The target is the archaeal UPF0147 protein GACE_1992: MNEVLETLDRIIHDDSVPRNVRKTAGEIKEDLLAGGDISLKAASAISILEDLSADPNLPMHVRTMIWNLVSNLERLTVQ

The starting binder is an antibody Fv: VH: QITLKESGPTLVKPTQTLTLTCTFSGFSLNTAVVIVSWIRQPPGKALEWLALIIRNGNTFNNPSLKSRLTVTKDTSKNQVVLTMTNMDPVDTATYYCARIYGIPAFDYWGQGTLVTVSS VL: DIQMTQSPSSLSTSVGDRVTITCRASQGISSSLAWYQQKPGKAPKLLIYEASTLQSGVASRFSGSGSGTDFTFTISSLQPEDVATYFCQQYWGDPLTFGQGTKLEIK

A model of the two together, with the target as the first chain:
């Protein structure tokens, strides 16, 4: 959990990351912090992020940040 | 134990199509959120990134080689396949598969396979 | 393409010495940089990512620093098993690119 939140914070506060990506990361962070079924929320976030990372216009470093985040979220889905 | 292993021909003639297979052990490509990449190293030269494929099947190719490269995955066999068309002697290299998982770098690599392009 | 230039191209030094290798990017890459070790006939091994984060299971004598265009890789006290070629790699831009390598030998 801490690793996921740290990665989300890096994305949210990185001006080199497009606004829509930063906004999505903020929404995912709020959703995870709101409690409830963390495994289900992580699975939903993975789906959103994988679609987002497919944008051909996305800078490569943003794709790798998203891919790292998706991998960390996966660990939450198997609990 | 996580392992990656490249397999395919070691000798290819100019103009032929190269097909290489990366086989994973220790986790499933169907269920794991993992990125698989192909990277090559010409003898005595720097590594060159070729392409990668993400969990959902989308691919990203090195722009300089984009039209020559196709990456697909076969989740039933736990494999990722590289196809590279119109091979030339300058494509002689050791070909690696590698993964990105949990960190933004290649944490596991296959042993590599040397592919020689010669008449 | 972002070009990664390493210095020196080769280095020969003694066991116990401090080793410093540099990597310069042709444009700013923030901290999106990894360091790899490659021994002859073997695949690269990841040592450091995000410029300074040590990969799990990697000896603490290895370290990295830098941001932007100039990056440094350090072995605090060279050991015999550290004889290898070392590469930097950027993941800021498309395509991903690698440095040409620094061959490290023991005198």
């Amino acid at each position: 959990m801490n690793e996921v939140l740290e990665t989300l914070d890096r994305i949210i506060h990185d001006d080199s990351v497009p606004r829509n990506v930063r906004k999505t990361a903020g929404e995912i962070k709020e959703d995870l912090l709101a409690g409830g079924d963390i495994s289900l929320k992580a699975a939903s976030a993975i789906s959103i992020l994988e679609d987002l990372s497919a944008d051909p216009n996305l800078p490569m470093h943003v794709r790798t940040m998203i891919w790292n985040l998706v991998s960390n979220l996966e660990r939450l889905t198997v609990q | 134990q996580i392992t990656l292993k490249e397999s395919g021909p070691t000798l290819v003639k100019p103009t032929q199509t190269l097909t290489l297979t990366c086989t994973f052990s220790g986790f499933s490509l169907n269920t794991a959120v993992v990125i698989v990449s192909w990277i090559r190293q010409p003898p005595g030269k720097a590594l060159e990134w070729l392409a990668l494929i993400i969990r959902n099947g989308n691919t990203f190719n090195n722009p300089s080689l984009k039209s020559r490269l196709t990456v697909t995955k076969d989740t039933s066999k736990n494999q990722v396949v590289l196809t590279m068309t119109n091979m030339d002697p300058v494509d002689t290299a050791t070909y690696y598969c590698a993964r990105i998982y949990g960190i933004p770098a290649f944490d596991y690599w296959g042993q590599g396979t040397l592919v020689t392009v010669s008449s | 393409d972002i070009q990664m230039t390493q210095s020196p191209s080769s280095l020969s030094t003694s066991v116990g010495d401090r080793v410093t290798i540099t990597c310069r990017a042709s444009q700013g890459i923030s901290s999106s940089l990894a360091w790899y070790q490659q021994k002859p006939g073997k695949a690269p091994k990841l040592l450091i990512y995000e410029a300074s984060t040590l990969q799990s299971g990697v000896a603490s004598r290895f370290s990295g620093s830098g941001s932007g265009t100039d990056f440094t890789f350090t072995i605090s006290s060279l050991q015999p098993e550290d004889v290898a070629t070392y590469f930097c790699q950027q993941y800021w831009g498309d395509p991903l690119t690698f440095g040409q390598g620094t061959k490290l030998e023991i005198k």

The site is largely helical, spanning target Glu50 to Glu74, with Asp14 and Ser16 in a nearby loop. It mixes nonpolar side chains such as Met60 and Trp67 with polar and charged ones. Binder residues are marked HC (heavy chain) or LC (light chain) and numbered sequentially along each chain; unmarked residues belong to the target. All structures and outcomes here are predicted, and none is measured. Each variant is made from the best design so far, called the template, and compared with it.

What follows from mutating HC Leu52 to Phe and LC Trp92 to Tyr, when the leucine rests on target Trp67 and the tryptophan touches Ser16 and His61, sharing a backbone hydrogen bond with the latter?

The variant is computed to be unfavorable and is set aside. It has no reliable bound model, so contacts cannot show which mutation is responsible.

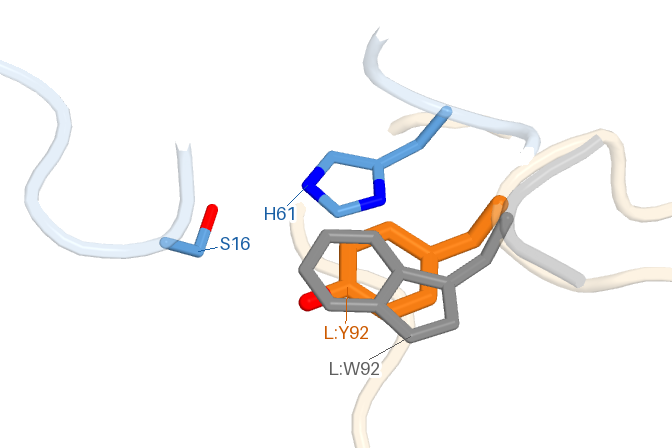
LC Trp92 to Tyr beside target Ser16 and His61, with the old side chain gray, the new one orange and target residues blue. Throughout, dashed lines are the polar contacts of just the one model drawn; some don't hold up in repeat predictions, and the text doesn't count them.

HC Ile35 lies against target Trp67, and HC Arg55 forms a salt bridge with Glu50. How do HC Ile35 to Leu and HC Arg55 to Lys fare together?

They are inferior by the score, and the template stands. The binder cannot be placed with confidence. Since both mutations preserve chemical class, side-chain shape may matter at one or both positions.

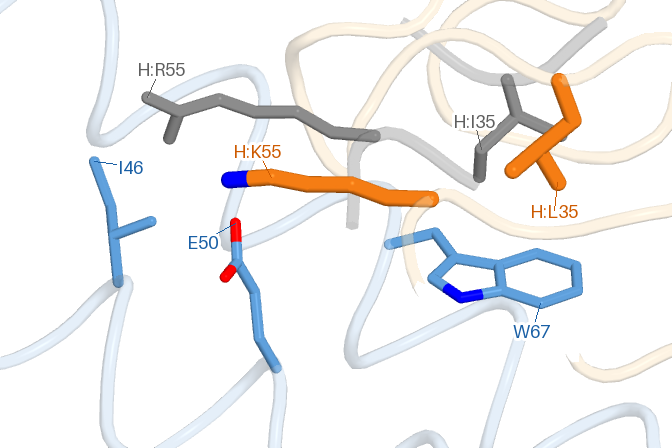
HC Arg55 to Lys and HC Ile35 to Leu, with target Ile46, Glu50 and Trp67.

What does HC Phe60 to Leu do, given that the ring touches target Arg63 and Trp67?

It is computed to be about neutral and is not kept. Leucine still meets Arg63 but loses Trp67, while HC Ile100 picks up Trp67 and HC Asn58 reaches Ala54. These gains may offset the loss.

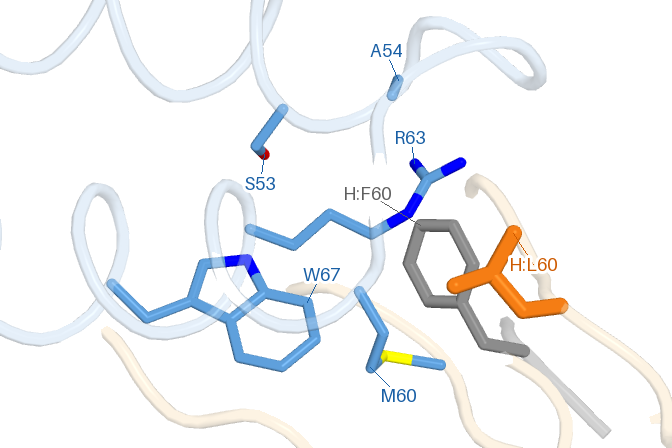
HC Phe60 to Leu, with target Ala54, Arg63 and Trp67.

The backbone of HC Gly102 hydrogen-bonds to target Ser71, HC Pro104 grazes Thr64 and Asn68, and LC Asp94 sits against Met60. What comes of HC Gly102 to Ser, HC Pro104 to Gly and LC Asp94 to Phe?

By the score this variant is far inferior, and it is dropped. No dependable complex emerges. Glycine permits unusual backbone angles and proline restricts them, so replacing both could reshape the third HC loop, although the LC mutation may also contribute.

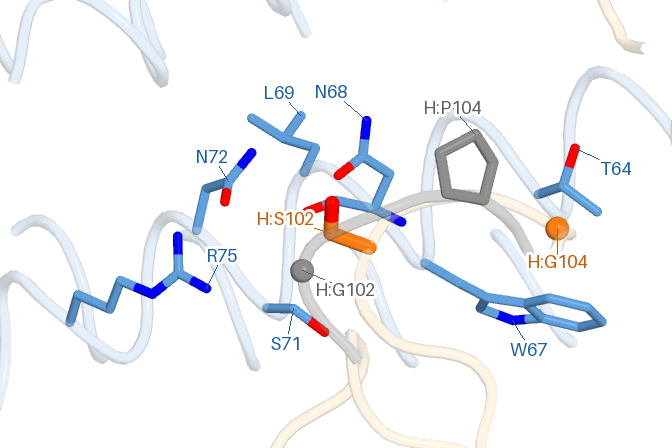
HC Gly102 to Ser and HC Pro104 to Gly, overlaid on the template's pose near target Thr64, Asn68 and Ser71.

HC Ala32 brushes target Glu74, LC Ile29 has no lasting target contact, and LC Trp92 meets Ser16 and His61. What happens with HC Ala32 to Gly, LC Ile29 to Val and LC Trp92 to Tyr?

The computed effect is unfavorable, so the template remains. The binding geometry is uncertain. Both variants with LC Tyr92 fall behind, which suggests a preference for tryptophan's larger ring, but neither isolates that mutation.

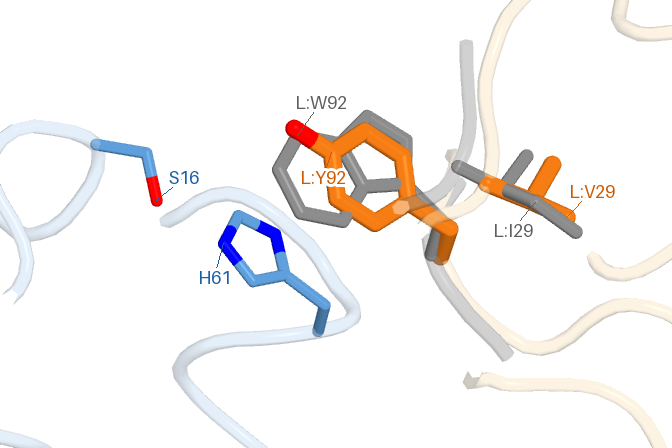
LC Trp92 to Tyr and LC Ile29 to Val, with target Ser16 and His61.

HC Ile54 contacts target Trp67, while LC Ser32 only skims His61. How does the design respond to HC Ile54 to Thr with LC Ser32 to Tyr?

This pair is superior by the score, and the variant becomes the template. HC Thr54 retains the Trp67 contact. LC Tyr32 lies against His61 and Met65 and hydrogen-bonds to Asp14. A long aromatic side chain with a polar tip plausibly fills space that serine cannot, though the credit may be shared.

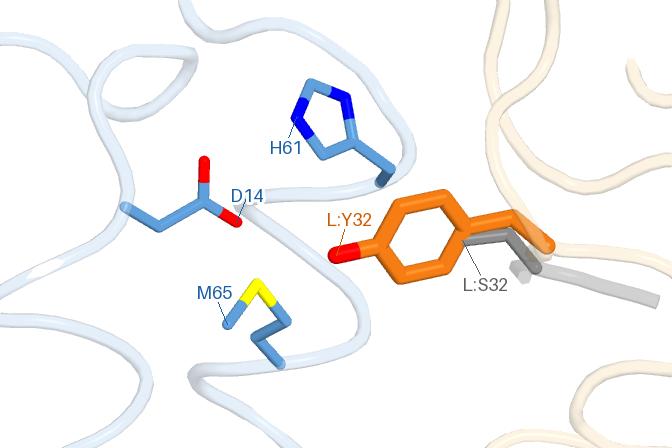
LC Ser32 to Tyr, with target Asp14, His61 and Met65.

HC Asn56 just reaches target Glu50. What is the effect of HC Asn56 to Glu?

The score hardly moves, and asparagine stays. The new glutamate presses against Glu50, and HC Val33 loses a backbone hydrogen bond to Ser71. Added contact may roughly balance that loss and the repulsion between like charges.

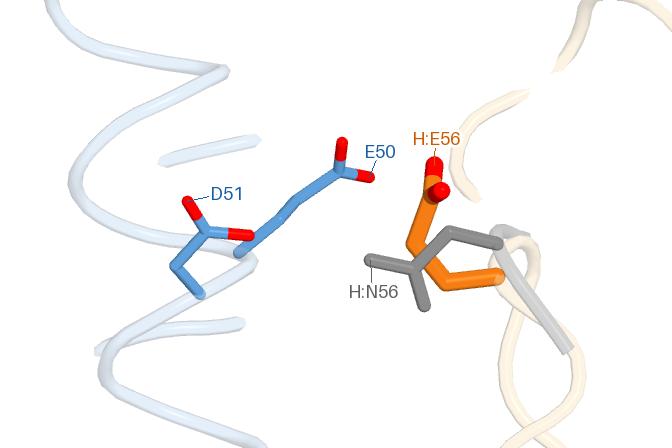
HC Asn56 to Glu, with target Glu50 and Asp51.

What about HC Thr54 to Gln, where the threonine leans on target Trp67?

This mutation is computed to be strongly favorable and enters the template. Glutamine keeps the Trp67 contact and adds a hydrogen bond to Ser53, probably because its amide reaches farther. The surrounding interface shifts too, which may contribute: HC Asn58 meets Ala54, HC Ile100 takes over from HC Phe60 against Trp67, the HC Gly102 backbone bond moves from Ser71 to Asn68, and HC Val33 loses its bond to Ser71.

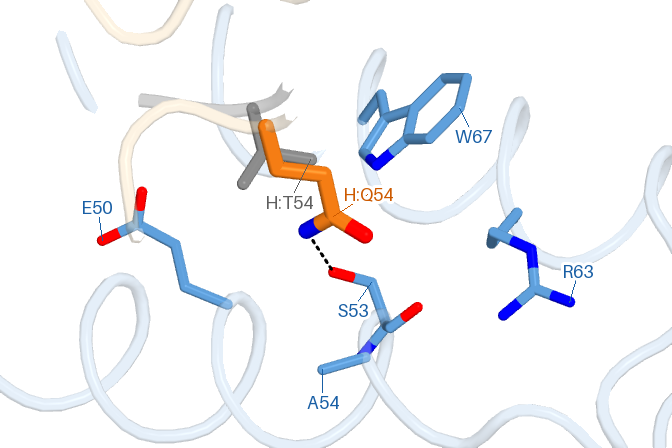
HC Thr54 to Gln, with target Ser53, Ala54 and Trp67.

HC Gln54 now engages target Ser53 and Trp67, HC Arg55 pairs with Glu50, and HC Phe60 covers Ala54, Pro56 and Arg63. Where do HC Gln54 to Leu, HC Arg55 to Asn and HC Phe60 to Ile lead?

The result is inferior by the score and is discarded. HC Leu54 touches Ala54 and Trp67 but cannot hydrogen-bond to Ser53 through its side chain. HC Asn55 replaces the Glu50 salt bridge with a hydrogen bond, and HC Ile60 retains only Arg63. These losses appear to outweigh a new contact between HC Trp49 and target Met60.

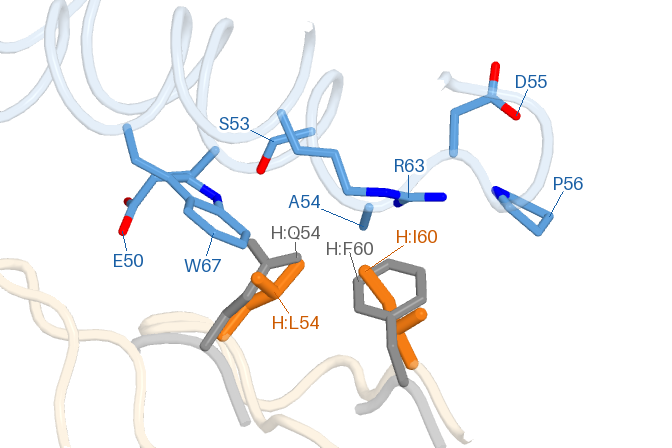
HC Gln54 to Leu and HC Phe60 to Ile, with target Ser53, Ala54, Pro56, Arg63 and Trp67.

With HC Leu52 against target Trp67 and LC Tyr32 against His61, how do HC Leu52 to Tyr and LC Tyr32 to Phe compare with the template?

They are computed to be unfavorable, and neither is kept. HC Tyr52 touches Met60, Arg63 and Trp67 and hydrogen-bonds to Arg63, while LC Phe32 meets His61 and Met65. These richer contacts do not explain the decline.

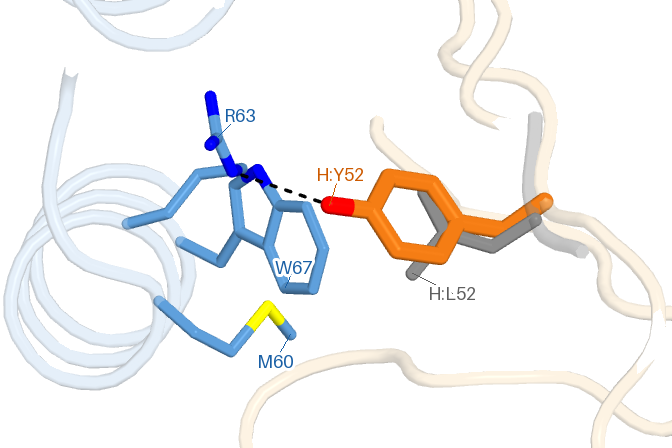
HC Leu52 to Tyr, with target Met60, Arg63 and Trp67.

HC Val33 rests on target Val70 and Glu74, the HC Gly102 backbone bonds to Asn68, and LC Gly93 grazes Met60. What results from HC Val33 to Leu, HC Gly102 to Asp and LC Gly93 to His?

The variant is far inferior by the score, leaving the template in place. HC Leu33 adds contact with Ser71, HC Asp102 forms a salt bridge with Arg75, and LC His93 still only grazes Met60. However, HC Asn58 leaves Ala54 and HC Tyr101 loses its hydrogen bond to Glu74. The larger side chains may displace the loops at a cost the salt bridge cannot repay.

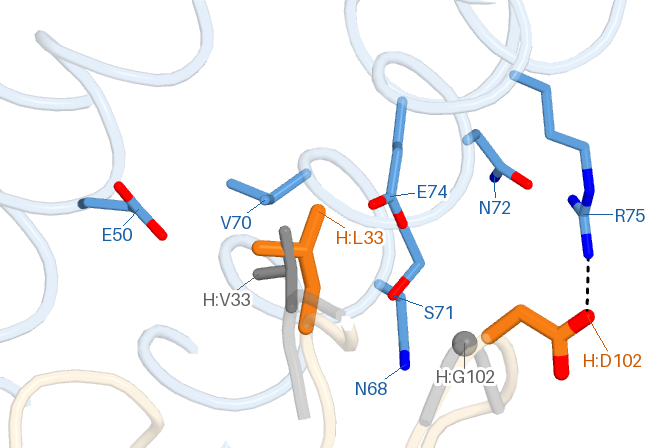
HC Val33 to Leu and HC Gly102 to Asp, with target Asn68, Val70, Ser71, Glu74 and Arg75.

HC Phe60 spans target Ala54, Pro56 and Arg63, LC Glu50 makes no consistent target contact, and LC Asp94 touches Met60. How does a variant with HC Phe60 to Asn, LC Glu50 to Asp and LC Asp94 to Gly perform?

It is computed to be strongly unfavorable and goes no further. HC Asn60 scarcely reaches Met60 and Arg63, and LC Gly94 only skims Met60. The HC Gly102 bond to Asn68 and the HC Pro104 contact with Thr64 disappear. LC Asp50 gains a salt bridge to Arg10 and LC Tyr32 a hydrogen bond to Asp14, but these apparently cannot replace the lost packing.

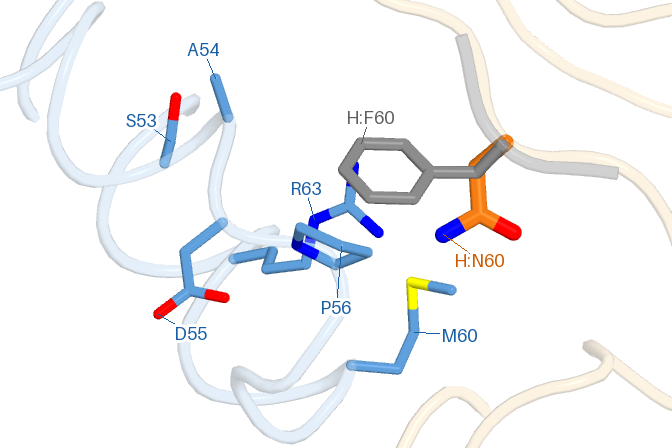
HC Phe60 to Asn, with target Ala54, Pro56, Met60 and Arg63.

HC Ile35 and HC Gln54 both touch target Trp67, the glutamine also bonds to Ser53, and LC Tyr91 lies on Thr64 with its backbone bonded to that of His61. What do HC Ile35 to Ala, HC Gln54 to Thr and LC Tyr91 to Gly bring?

Together they are superior by the score, and all three pass into the template. HC Ala35 and HC Thr54 still touch Trp67, and LC Gly91 preserves the backbone bond. HC Ala32 gains Val70, HC Leu52 gains Met60, and HC Val33 moves from Val70 and Glu74 to Asn68. The Ser53 bond is gone, as is the HC Tyr101 bond to Glu74. Smaller side chains may let the binder settle differently. Because glutamine beats threonine when compared alone, the gain probably depends on one or both accompanying mutations.

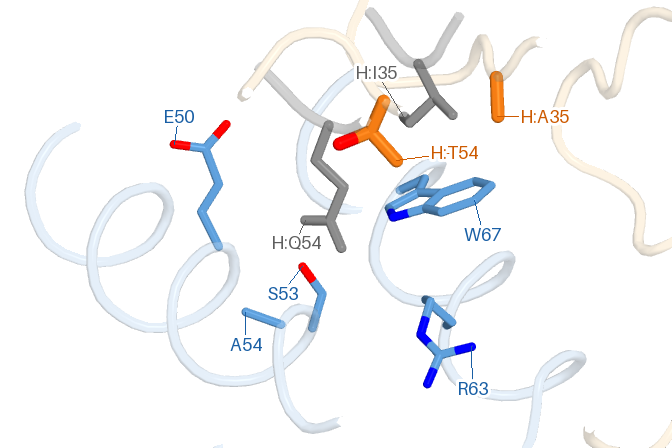
HC Gln54 to Thr and HC Ile35 to Ala, with target Ser53, Arg63 and Trp67.

HC Thr54 touches target Trp67, the HC Gly102 backbone bonds to Asn68, and LC Tyr32 rests on His61. What follows HC Thr54 to Ala, HC Gly102 to Ile and LC Tyr32 to Asp?

The computed outcome is highly unfavorable, and the template holds. No trustworthy bound arrangement is available to explain it. Every variant replacing HC Gly102 falls far behind, hinting that the loop needs glycine, though other mutations always accompany that change.

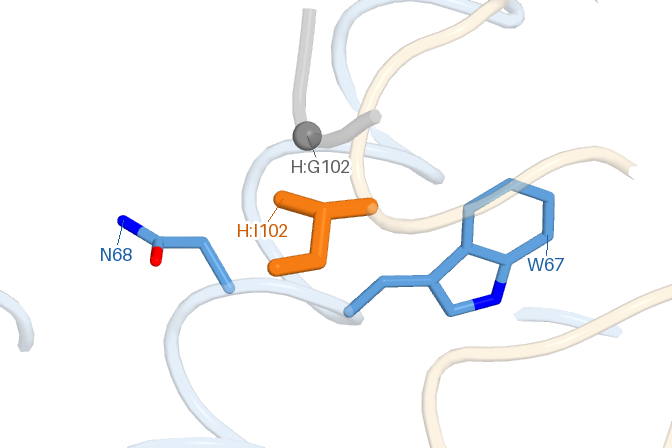
HC Gly102 to Ile, with target Trp67 and Asn68.

HC Val33 contacts target Asn68, HC Asn58 brushes Ala54, and LC Trp92 lies against Pro59 and His61, with backbone hydrogen bonds to Met60 and His61. How do HC Val33 to Thr, HC Asn58 to Ser and LC Trp92 to Leu fare?

By the score they are far inferior and are not adopted. HC Thr33 keeps Asn68, but HC Ser58 has no stable contact, and LC Leu92 touches only His61, without the backbone bonds. LC Asp94 also loses a salt bridge to Arg63. Although HC Pro104 gains Met60 and LC Tyr32 bonds to Asp14, a loosened third LC loop is a plausible cause.

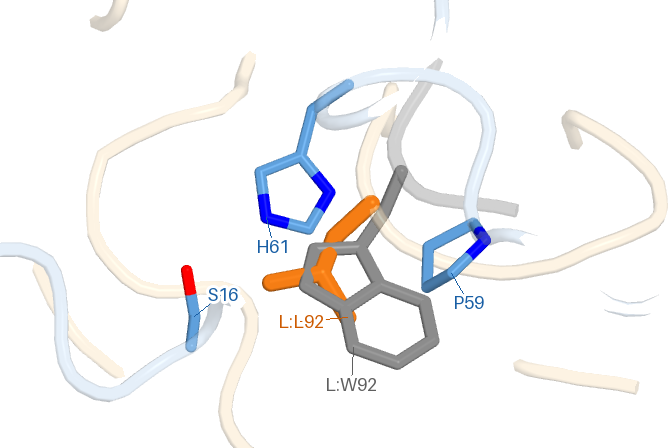
LC Trp92 to Leu, with target Ser16, Pro59 and His61.

The best design overall, far superior to the start by the score and confidently modelled, carries HC Ile35 to Ala, HC Ile54 to Thr, LC Ser32 to Tyr and LC Tyr91 to Gly: VH: QITLKESGPTLVKPTQTLTLTCTFSGFSLNTAVVAVSWIRQPPGKALEWLALITRNGNTFNNPSLKSRLTVTKDTSKNQVVLTMTNMDPVDTATYYCARIYGIPAFDYWGQGTLVTVSS VL: DIQMTQSPSSLSTSVGDRVTITCRASQGISSYLAWYQQKPGKAPKLLIYEASTLQSGVASRFSGSGSGTDFTFTISSLQPEDVATYFCQQGWGDPLTFGQGTKLEIK

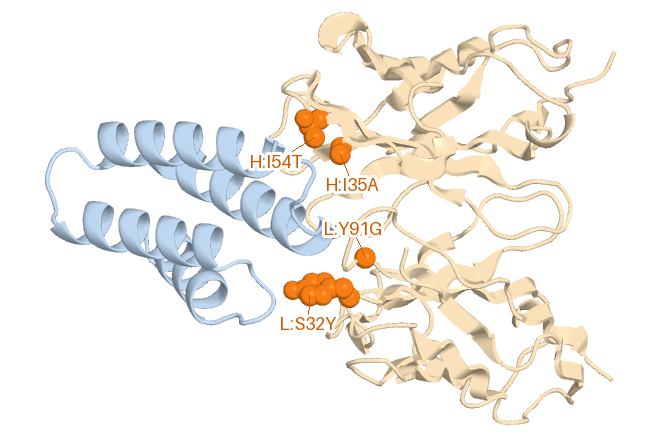
The final complex, with the target pale blue, the binder pale orange and side chains that differ from the start as orange spheres.

The predictions favor a binder that surrounds target Trp67 with nonaromatic side chains, here HC Ala35, HC Thr54 and HC Ile100. Glutamine at HC 54 is strongly favored over threonine in the design retaining HC Ile35 and LC Tyr91, so that choice should be judged in context. HC Leu52 and LC Leu96 give Met60 nonpolar partners, while HC Phe60 covers Ala54, Pro56 and Arg63. Around His61, the favored arrangement combines aromatic LC Tyr32 and LC Trp92 with backbone hydrogen bonds from LC Gly91 and LC Trp92. Opposite charges complete the modelled interface, with HC Arg55 facing Glu50 and Glu74, and LC Asp94 facing Arg63.

Although the evidence comes from combined mutations, the predictions argue against replacing HC Gly102, shrinking LC Trp92, putting an aromatic ring at HC 52, making HC 60 small and polar, or giving up HC Arg55 or LC Asp94. They favor preserving this packing and backbone bonding over trading it for an extra salt bridge.